# Interface edits in a minibinder for an EF-hand protein

The starting design was a 94-residue, arginine-rich minibinder with two helices joined by a loop. Its target was an EF-hand domain-containing protein from Pancrustacea, possibly a single domain of a larger protein.

Target: MDKISAAQLEVLKRTFSMFDSDKSGFVPTNKIAGILNTLDIKFSEDDVVKKIETIDTGNEGKLNFDNFLIILGNYMAEDDEDDEAMYEELKEAFRLYDKEGNGYITTSTLKEILKELDNKLSDEDLDGIIEEIDEDGSGTVDFDEFMEMMTG

Starting binder: RRRRRRRRRGRRGRRRYRRRMRRLRRKYRRLFREMYRLLRQLRRLRRRRGGYGRRRSEEEIELLEEIARVLAELLLVILQMAMLRRRRRRRRRR

Modelled complex:
Amino acid sequence: MDKISAAQLEVLKRTFSMFDSDKSGFVPTNKIAGILNTLDIKFSEDDVVKKIETIDTGNEGKLNFDNFLIILGNYMAEDDEDDEAMYEELKEAFRLYDKEGNGYITTSTLKEILKELDNKLSDEDLDGIIEEIDEDGSGTVDFDEFMEMMTG
Amino acid sequence: RRRRRRRRRGRRGRRRYRRRMRRLRRKYRRLFREMYRLLRQLRRLRRRRGGYGRRRSEEEIELLEEIARVLAELLLVILQMAMLRRRRRRRRRR
């Protein structure tokens, strides 16, 4: 459940309704691969079979909505909107270091943070790190720059 | 004409480099797992409260602080790996 955004949940609700033609509250397990294709999600048929076997322990050949969510949720987490939500959540955390609310932190503040995290770093090591970060000499790092360093 | 510049000293330096890089990569993976765990906790906490109100509970603030600390640790590890790669490049040019 924690792996699914509200938008993804709505998509899965509509998809479940489309494939529950009998209004039984169940979707046949043999429809899951077709559903993944409809959603344009990459999958391995062997992996789908294994996931279904794990959930459908009674081998009933059908899934209620909760079990459908568990299986589809695992696949959708890789393509998810969680990247944008994660970005905003990390930005929120970053702002705790920006006590003045400027939208950035200074390289001096960053140096202090890094020194507190690993006191075995020499001042020379820290200065080298700061020089790598602050190539343009601005003396500041905003969140977008911070995240670019994290990915690079 | 080919140079054997890496037989004796390069082997020792390569071992140290690999050992340090492996340690940093393990720490990187551990920190990412912790970051995701904390983000899930934060999302769970916000859902249980129903998401109403913009006031942050002390629990939310504590989670955000922990996430910020893990982010800073991740940045440090990434920069240490970059510095280690840069030092290796400089030695090759000499």

The binder's first helix lay against target Met86, Glu89 and Leu90. Its second ran along a largely hydrophobic surface that included target Tyr97, Leu110, Leu114, Ile129, Phe146 and Met150, while binder arginines formed salt bridges with target Glu89, Glu92 and Glu132.

All structures and outcomes came from computational prediction, not measurement. Each trial edited the best binder so far, called the working design, and was compared with it.

## 1. Y36L

Tyr36, in the binder's first helix, rested against target Met86. With Y36L, the binder was predicted to rank alongside the working design, and the edit was not kept. Leucine only grazed Met86, suggesting that this contact contributed little in the starting pose.

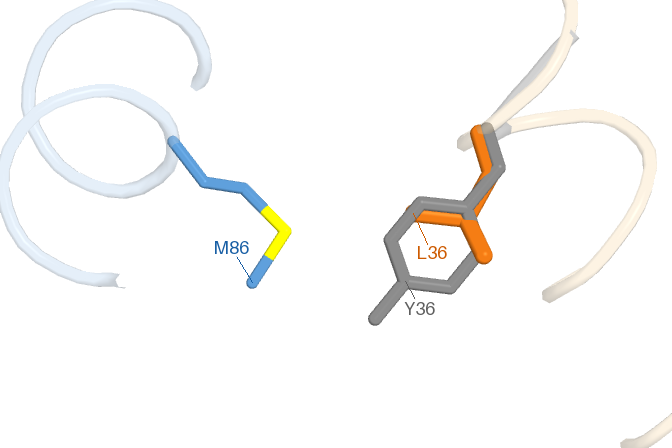
Y36L beside target Met86, with the old binder overlaid on the new pose, the old side chain gray, the new one orange and the target residue blue. In every panel, a dashed line is a polar contact in that particular model; the text follows the consensus of the predictions, so the two can differ.

## 2. R33M

Arg33, also in the binder's first helix, had no consistent partner. R33M tightened the predicted hold on the target and was carried forward. Methionine settled against target Thr15, Met18, Thr38 and Leu39, while binder Tyr28 and Phe32 reached target Arg14 and binder Tyr36 hydrogen-bonded to target Glu81. Replacing a charge with a flexible nonpolar chain probably let the helix engage this largely hydrophobic patch.

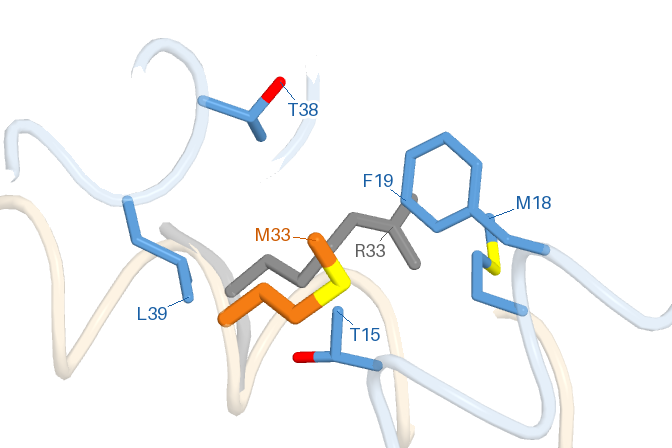
R33M near target Thr15, Met18, Phe19, Thr38 and Leu39, with the old binder overlaid on the new pose.

## 3. R29L + L71M + A72M + I78V

Binder Arg29 lay against target Arg14, Ser17 and Met18. In the second helix, Leu71 contacted target Leu90 and Phe146, Ile78 met target Met150, and Ala72 skimmed the pocket around target Tyr97.

The combination was probably a better binder and became the working design. Met72 filled the pocket of target Tyr97, Leu110, Ile113, Leu114, Leu117 and Phe146. Met71 added target Met150, Leu29 met target Thr15 and Leu39, and Val78 made only glancing contacts. Filling the pocket was a plausible source of the gain, although no edit was isolated.

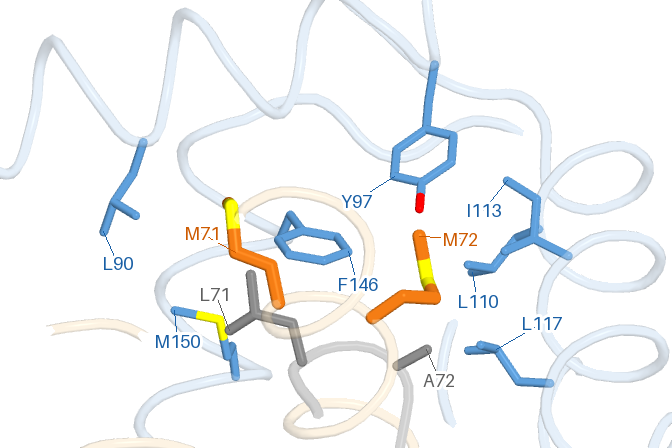
A72M and L71M among target Leu90, Tyr97, Leu110, Ile113, Leu117, Phe146 and Met150.

## 4. R87Y

Arg87, late in the binder's second helix, formed a salt bridge with target Asp125. Predicted binding after R87Y was about the same, and the edit was set aside. Tyrosine found no lasting partner, so the bridge appeared dispensable, as solvent-exposed ion pairs often are.

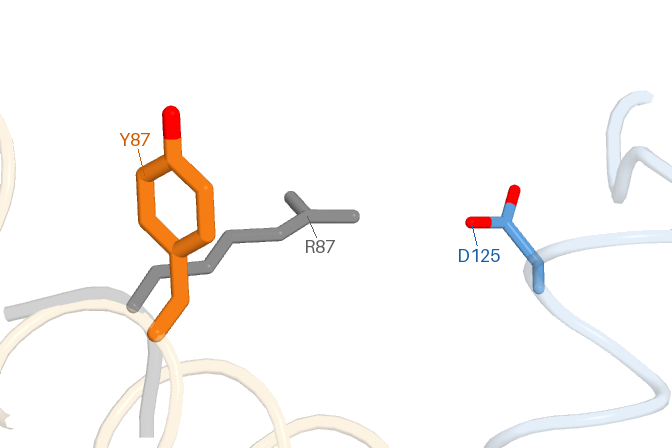
R87Y near target Asp125.

## 5. L42R + R69W + V78L + R86K

Binder Leu42 touched target Glu89, and Arg86 paired with target Glu132. Arg69 brushed target Tyr97 and Leu117, and Val78 sat loosely near target Met150.

Once these edits were introduced, the design became a weaker binder in the prediction, and they were discarded. Arg42 paired with target Glu92, Trp69 lay against target Glu116 and Leu117, Leu78 engaged Met150, and Lys86 kept its bridge. Binder Met35 lost target Met150, but the contacts gave no clear explanation for the decline.

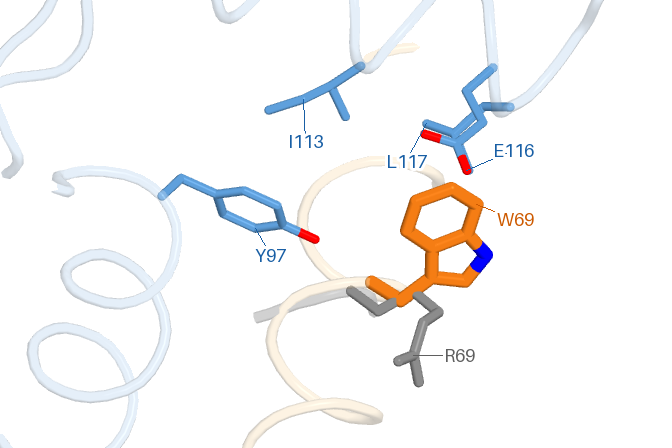
R69W near target Tyr97, Ile113, Glu116 and Leu117.

## 6. L39A

Leu39 of the binder's first helix sat against target Met86, Glu89 and Leu90. With L39A, the binder likely ranked below the working design, so leucine stayed. Alanine retained only Met86, and binder Met33 and Arg37 lost contacts with target Ile41 and Asp40, respectively. Leucine's nonpolar bulk probably helped to seat the whole helix.

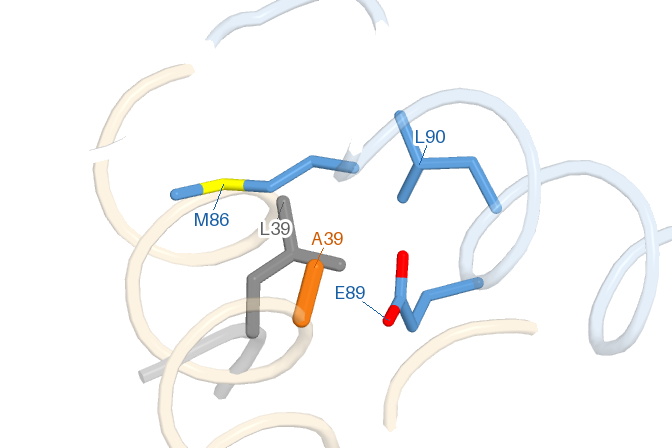
L39A facing target Met86, Glu89 and Leu90.

## 7. E73Q

Binder Glu73 leaned on target Leu117. E73Q left the modelled hold neither tighter nor looser and was not adopted. Glutamine made the same contact, which apparently did not depend on charge.

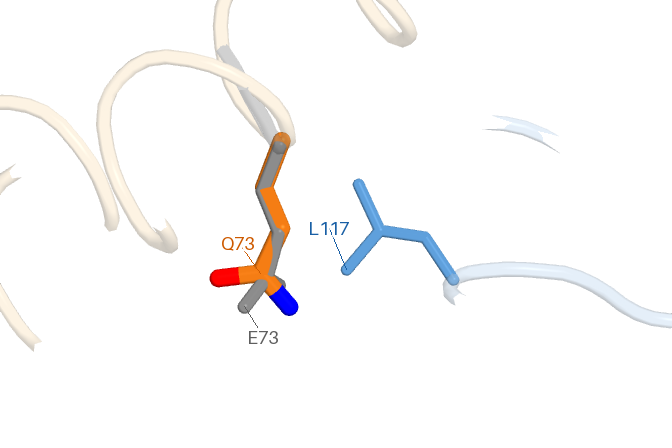
E73Q beside target Leu117.

## 8. M83L

Met83, in the binder's second helix, contacted target Ile129. M83L was probably a neutral change and was not retained. Leucine kept Ile129 and added target Asp125, suggesting that either nonpolar side chain covered this site adequately.

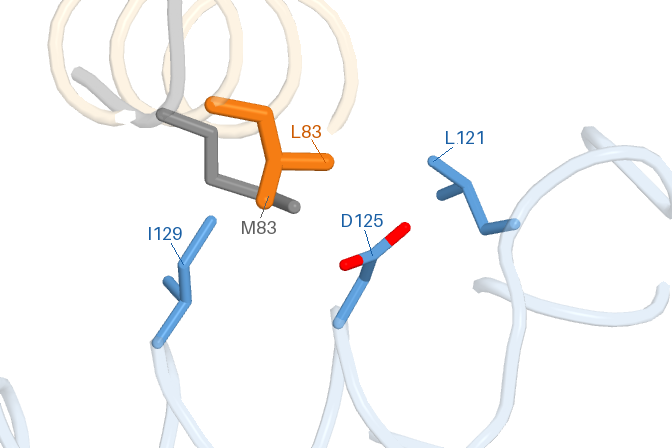
M83L near target Leu121, Asp125 and Ile129.

## 9. R26K + R46K + M72Q + M83F

Binder Arg26 touched target Met18 and hydrogen-bonded to target Thr38, while Arg46 paired with target Glu92. Met72 occupied the pocket around target Tyr97, and Met83 met target Ile129.

Predicted binding after these edits was far weaker, and all were dropped. Gln72 kept only target Tyr97 and Ile113. Lys26 lost the hydrogen bond, Lys46 preserved its bridge, and Phe83 spread onto target Leu121 and Asp125. A polar amide in the hydrophobic pocket was the likeliest cause, though it was not tested alone.

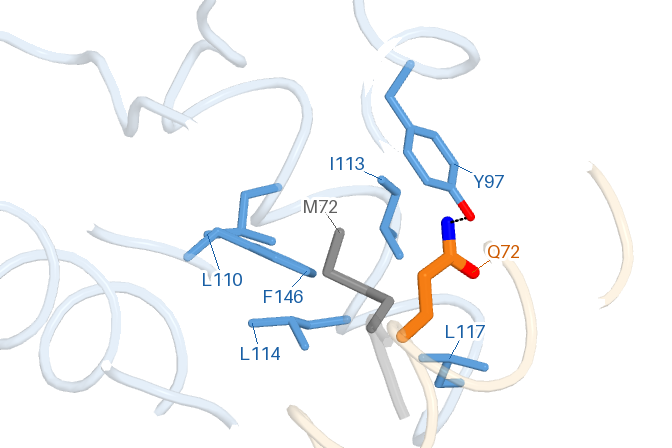
M72Q among target Tyr97, Leu110, Ile113, Leu114, Leu117 and Phe146.

## 10. F32Y + Y36L + M83L

Binder Phe32 contacted target Ala7 and Val11, and Met83 contacted target Ile129. Tyr36 now lay against target Gln8 and Met86, with hydrogen bonds to target Gln8 and Glu81.

With these edits in place, the design became a tighter binder in the model and replaced the working design. Tyr32 kept Val11, Leu36 met Ala7 and Met86, and Leu83 kept Ile129. Binder Met33 gained target Val11, and binder Arg40 settled against target Asp80 and Glu81.

M83L alone had been neutral, pointing tentatively to a better fit of the first helix. Y36L had also been neutral, but with different neighbours, so its share could not be separated from that of F32Y.

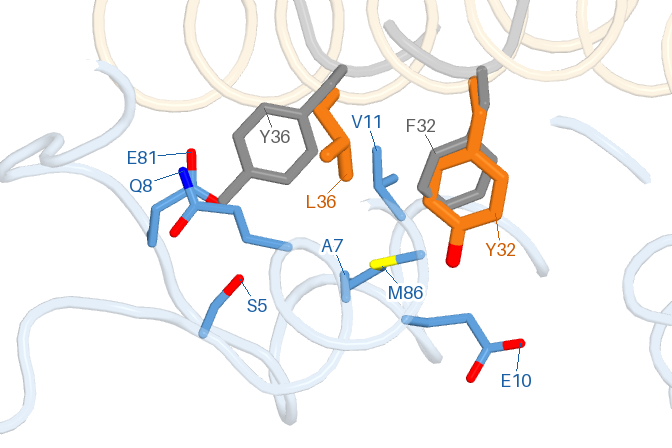
Y36L and F32Y near target Ala7, Gln8, Val11, Glu81 and Met86.

## 11. R56V + I67L + L79F + L83Q

Arg56, in the binder's loop, paired with target Glu92. Binder Ile67 touched target Ala93, Leu79 met target Ile129 and Ile133, and Leu83 shared Ile129.

The edited binder likely ranked level with the working design, which stayed unchanged. Val56 lost the bridge and Gln83 made only faint contacts, whereas Leu67 added target Leu90 and Phe79 added target Glu132 and Met149. Gains may have offset losses, or each change may have mattered little.

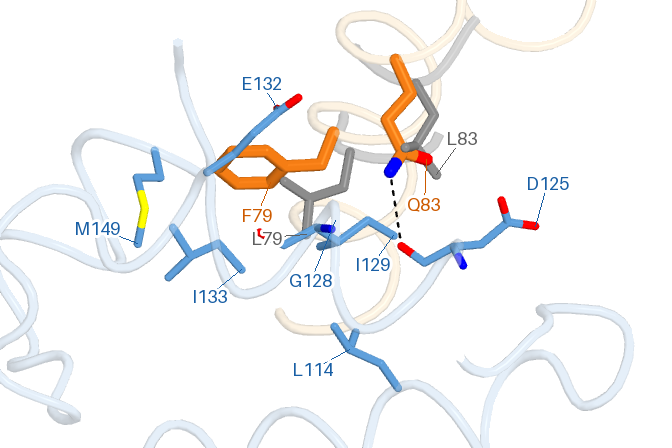
L79F and L83Q near target Asp125, Ile129, Glu132, Ile133 and Met149.

## 12. M33R + L39A + L74M + L79G

Binder Met33 now nestled among target Val11, Leu39, Ile41 and Met76. Binder Leu39 contacted target Met86, Glu89 and Leu90, Leu74 met target Met150, and Leu79 covered target Ile129 and Ile133.

These edits loosened the computed hold and were rejected. Arg33 touched only target Leu39 and Asp40, Ala39 and Gly79 scarcely reached the target, and Met74 kept Met150. Lost hydrophobic contact probably explained the decline, consistent with the earlier single edits at binder positions 33 and 39. Glycine may also have destabilized the second helix.

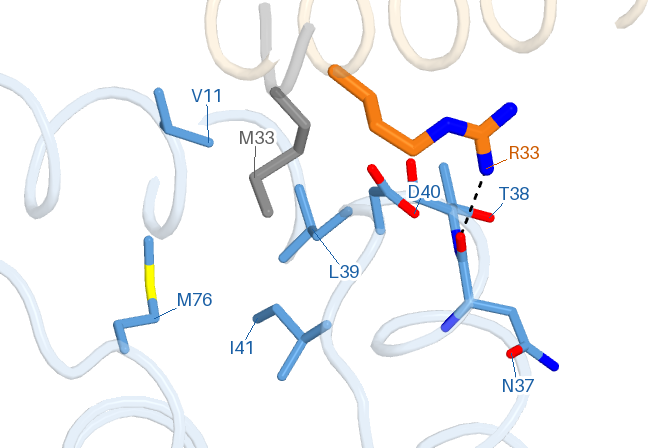
M33R near target Val11, Leu39, Asp40, Ile41 and Met76.

## 13. R22E + L36A + L76A

Binder Arg22 grazed target Met18, Leu36 contacted target Ala7 and Met86, and Leu76 rested on target Leu114.

This was probably a much worse binder, and it was not kept. Glu22 and Ala36 had no stable partners, and Ala76 touched target Leu117 instead of Leu114. Binder Met33 also lost target Val11. Shortening a leucine on each helix plausibly left gaps, although the charge reversal could have contributed.

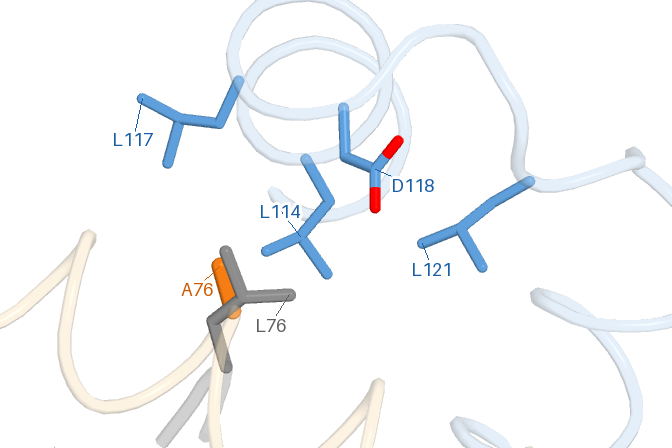
L76A near target Leu114, Leu117, Asp118 and Leu121.

## 14. L36F + L39V + R40H + M71Y

Binder Leu36 and Leu39 flanked target Met86, with Leu39 also reaching target Glu89 and Leu90. Arg40 lay along the target's acidic loop and paired with its Glu81, while Met71 met target Leu90, Phe146 and Met150.

Binding after these edits was predicted to be far weaker, and the working design stood. Phe36 added target Gln8, Val39 lost Leu90, and His40 held Glu81 by a hydrogen bond instead. Tyr71 hydrogen-bonded to the backbone of target Phe146 and Met147. Binder Met33 lost target Val11 and Ile41, so the larger rings and shorter valine may have shifted the helices, but no single edit could be blamed.

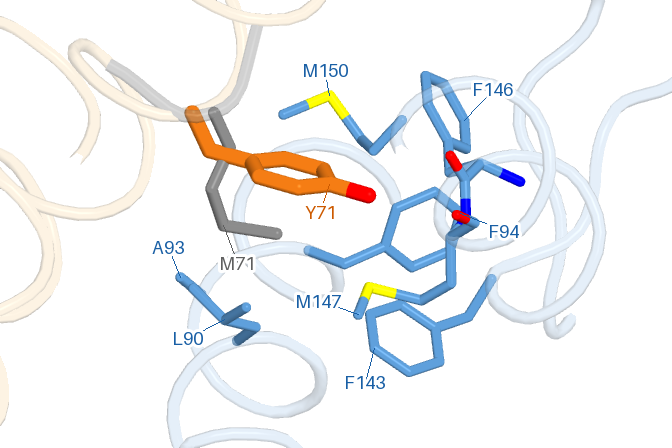
M71Y among target Leu90, Phe94, Phe143, Phe146, Met147 and Met150.

## 15. R22V + R40N + L42Y

Binder Arg22 lightly touched target Met18, Arg40 lay against target Glu78, Asp80 and Glu81, and Leu42 contacted target Glu89.

Once edited, the binder was expected to be neither tighter nor weaker, and the edits were not adopted. Val22 stayed marginal, Asn40 hydrogen-bonded to Glu78 and Glu81, and Tyr42 hydrogen-bonded to target Glu92, which lost its bridge to binder Arg46. Neutral hydrogen-bond donors apparently could stand in for salt bridges here.

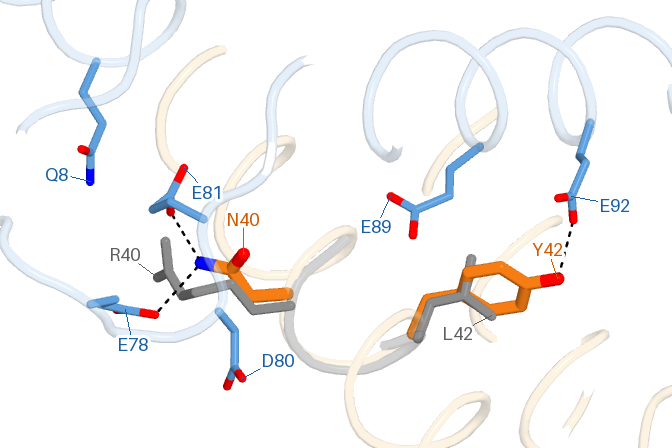
R40N and L42Y near target Glu78, Asp80, Glu81, Glu89 and Glu92.

## The final design

The best design came from trial 10 and carried R29L + F32Y + R33M + Y36L + L71M + A72M + I78V + M83L. It was predicted to bind far better than the start, with a confidently modelled interface.

Final binder: RRRRRRRRRGRRGRRRYRRRMRRLRRKYLRLYMEMLRLLRQLRRLRRRRGGYGRRRSEEEIELLEEIARVMMELLLVVLQMALLRRRRRRRRRR

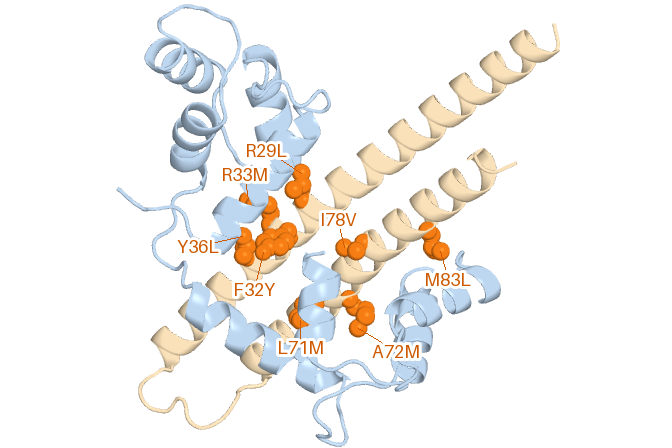
The final complex, with the target pale blue, the binder pale orange and side chains that differ from the start as orange spheres.

## What the target wants from a binder

The predictions favored nonpolar side chains on both binder helices. The clearest evidence, from single edits, supported methionine at position 33, facing target Val11, Leu39, Ile41 and Met76, and leucine at 39, against target Met86 and Leu90. Combined edits pointed to methionine at 72 in the pocket around target Tyr97, methionine at 71 against target Phe146 and Met150, and leucines at 36 and 76.

Binder positions 73, 83 and 87 tolerated substitution, and the acidic rim appeared to accept either arginine or neutral hydrogen-bond donors. The predictions disfavored arginine at 33 and alanine at 39. Less directly, they argued against glutamine at 72, alanines at 36 and 76, and the combination of aromatic rings at 36 and 71 with valine at 39 and histidine at 40. Additional contacts alone did not guarantee stronger predicted binding.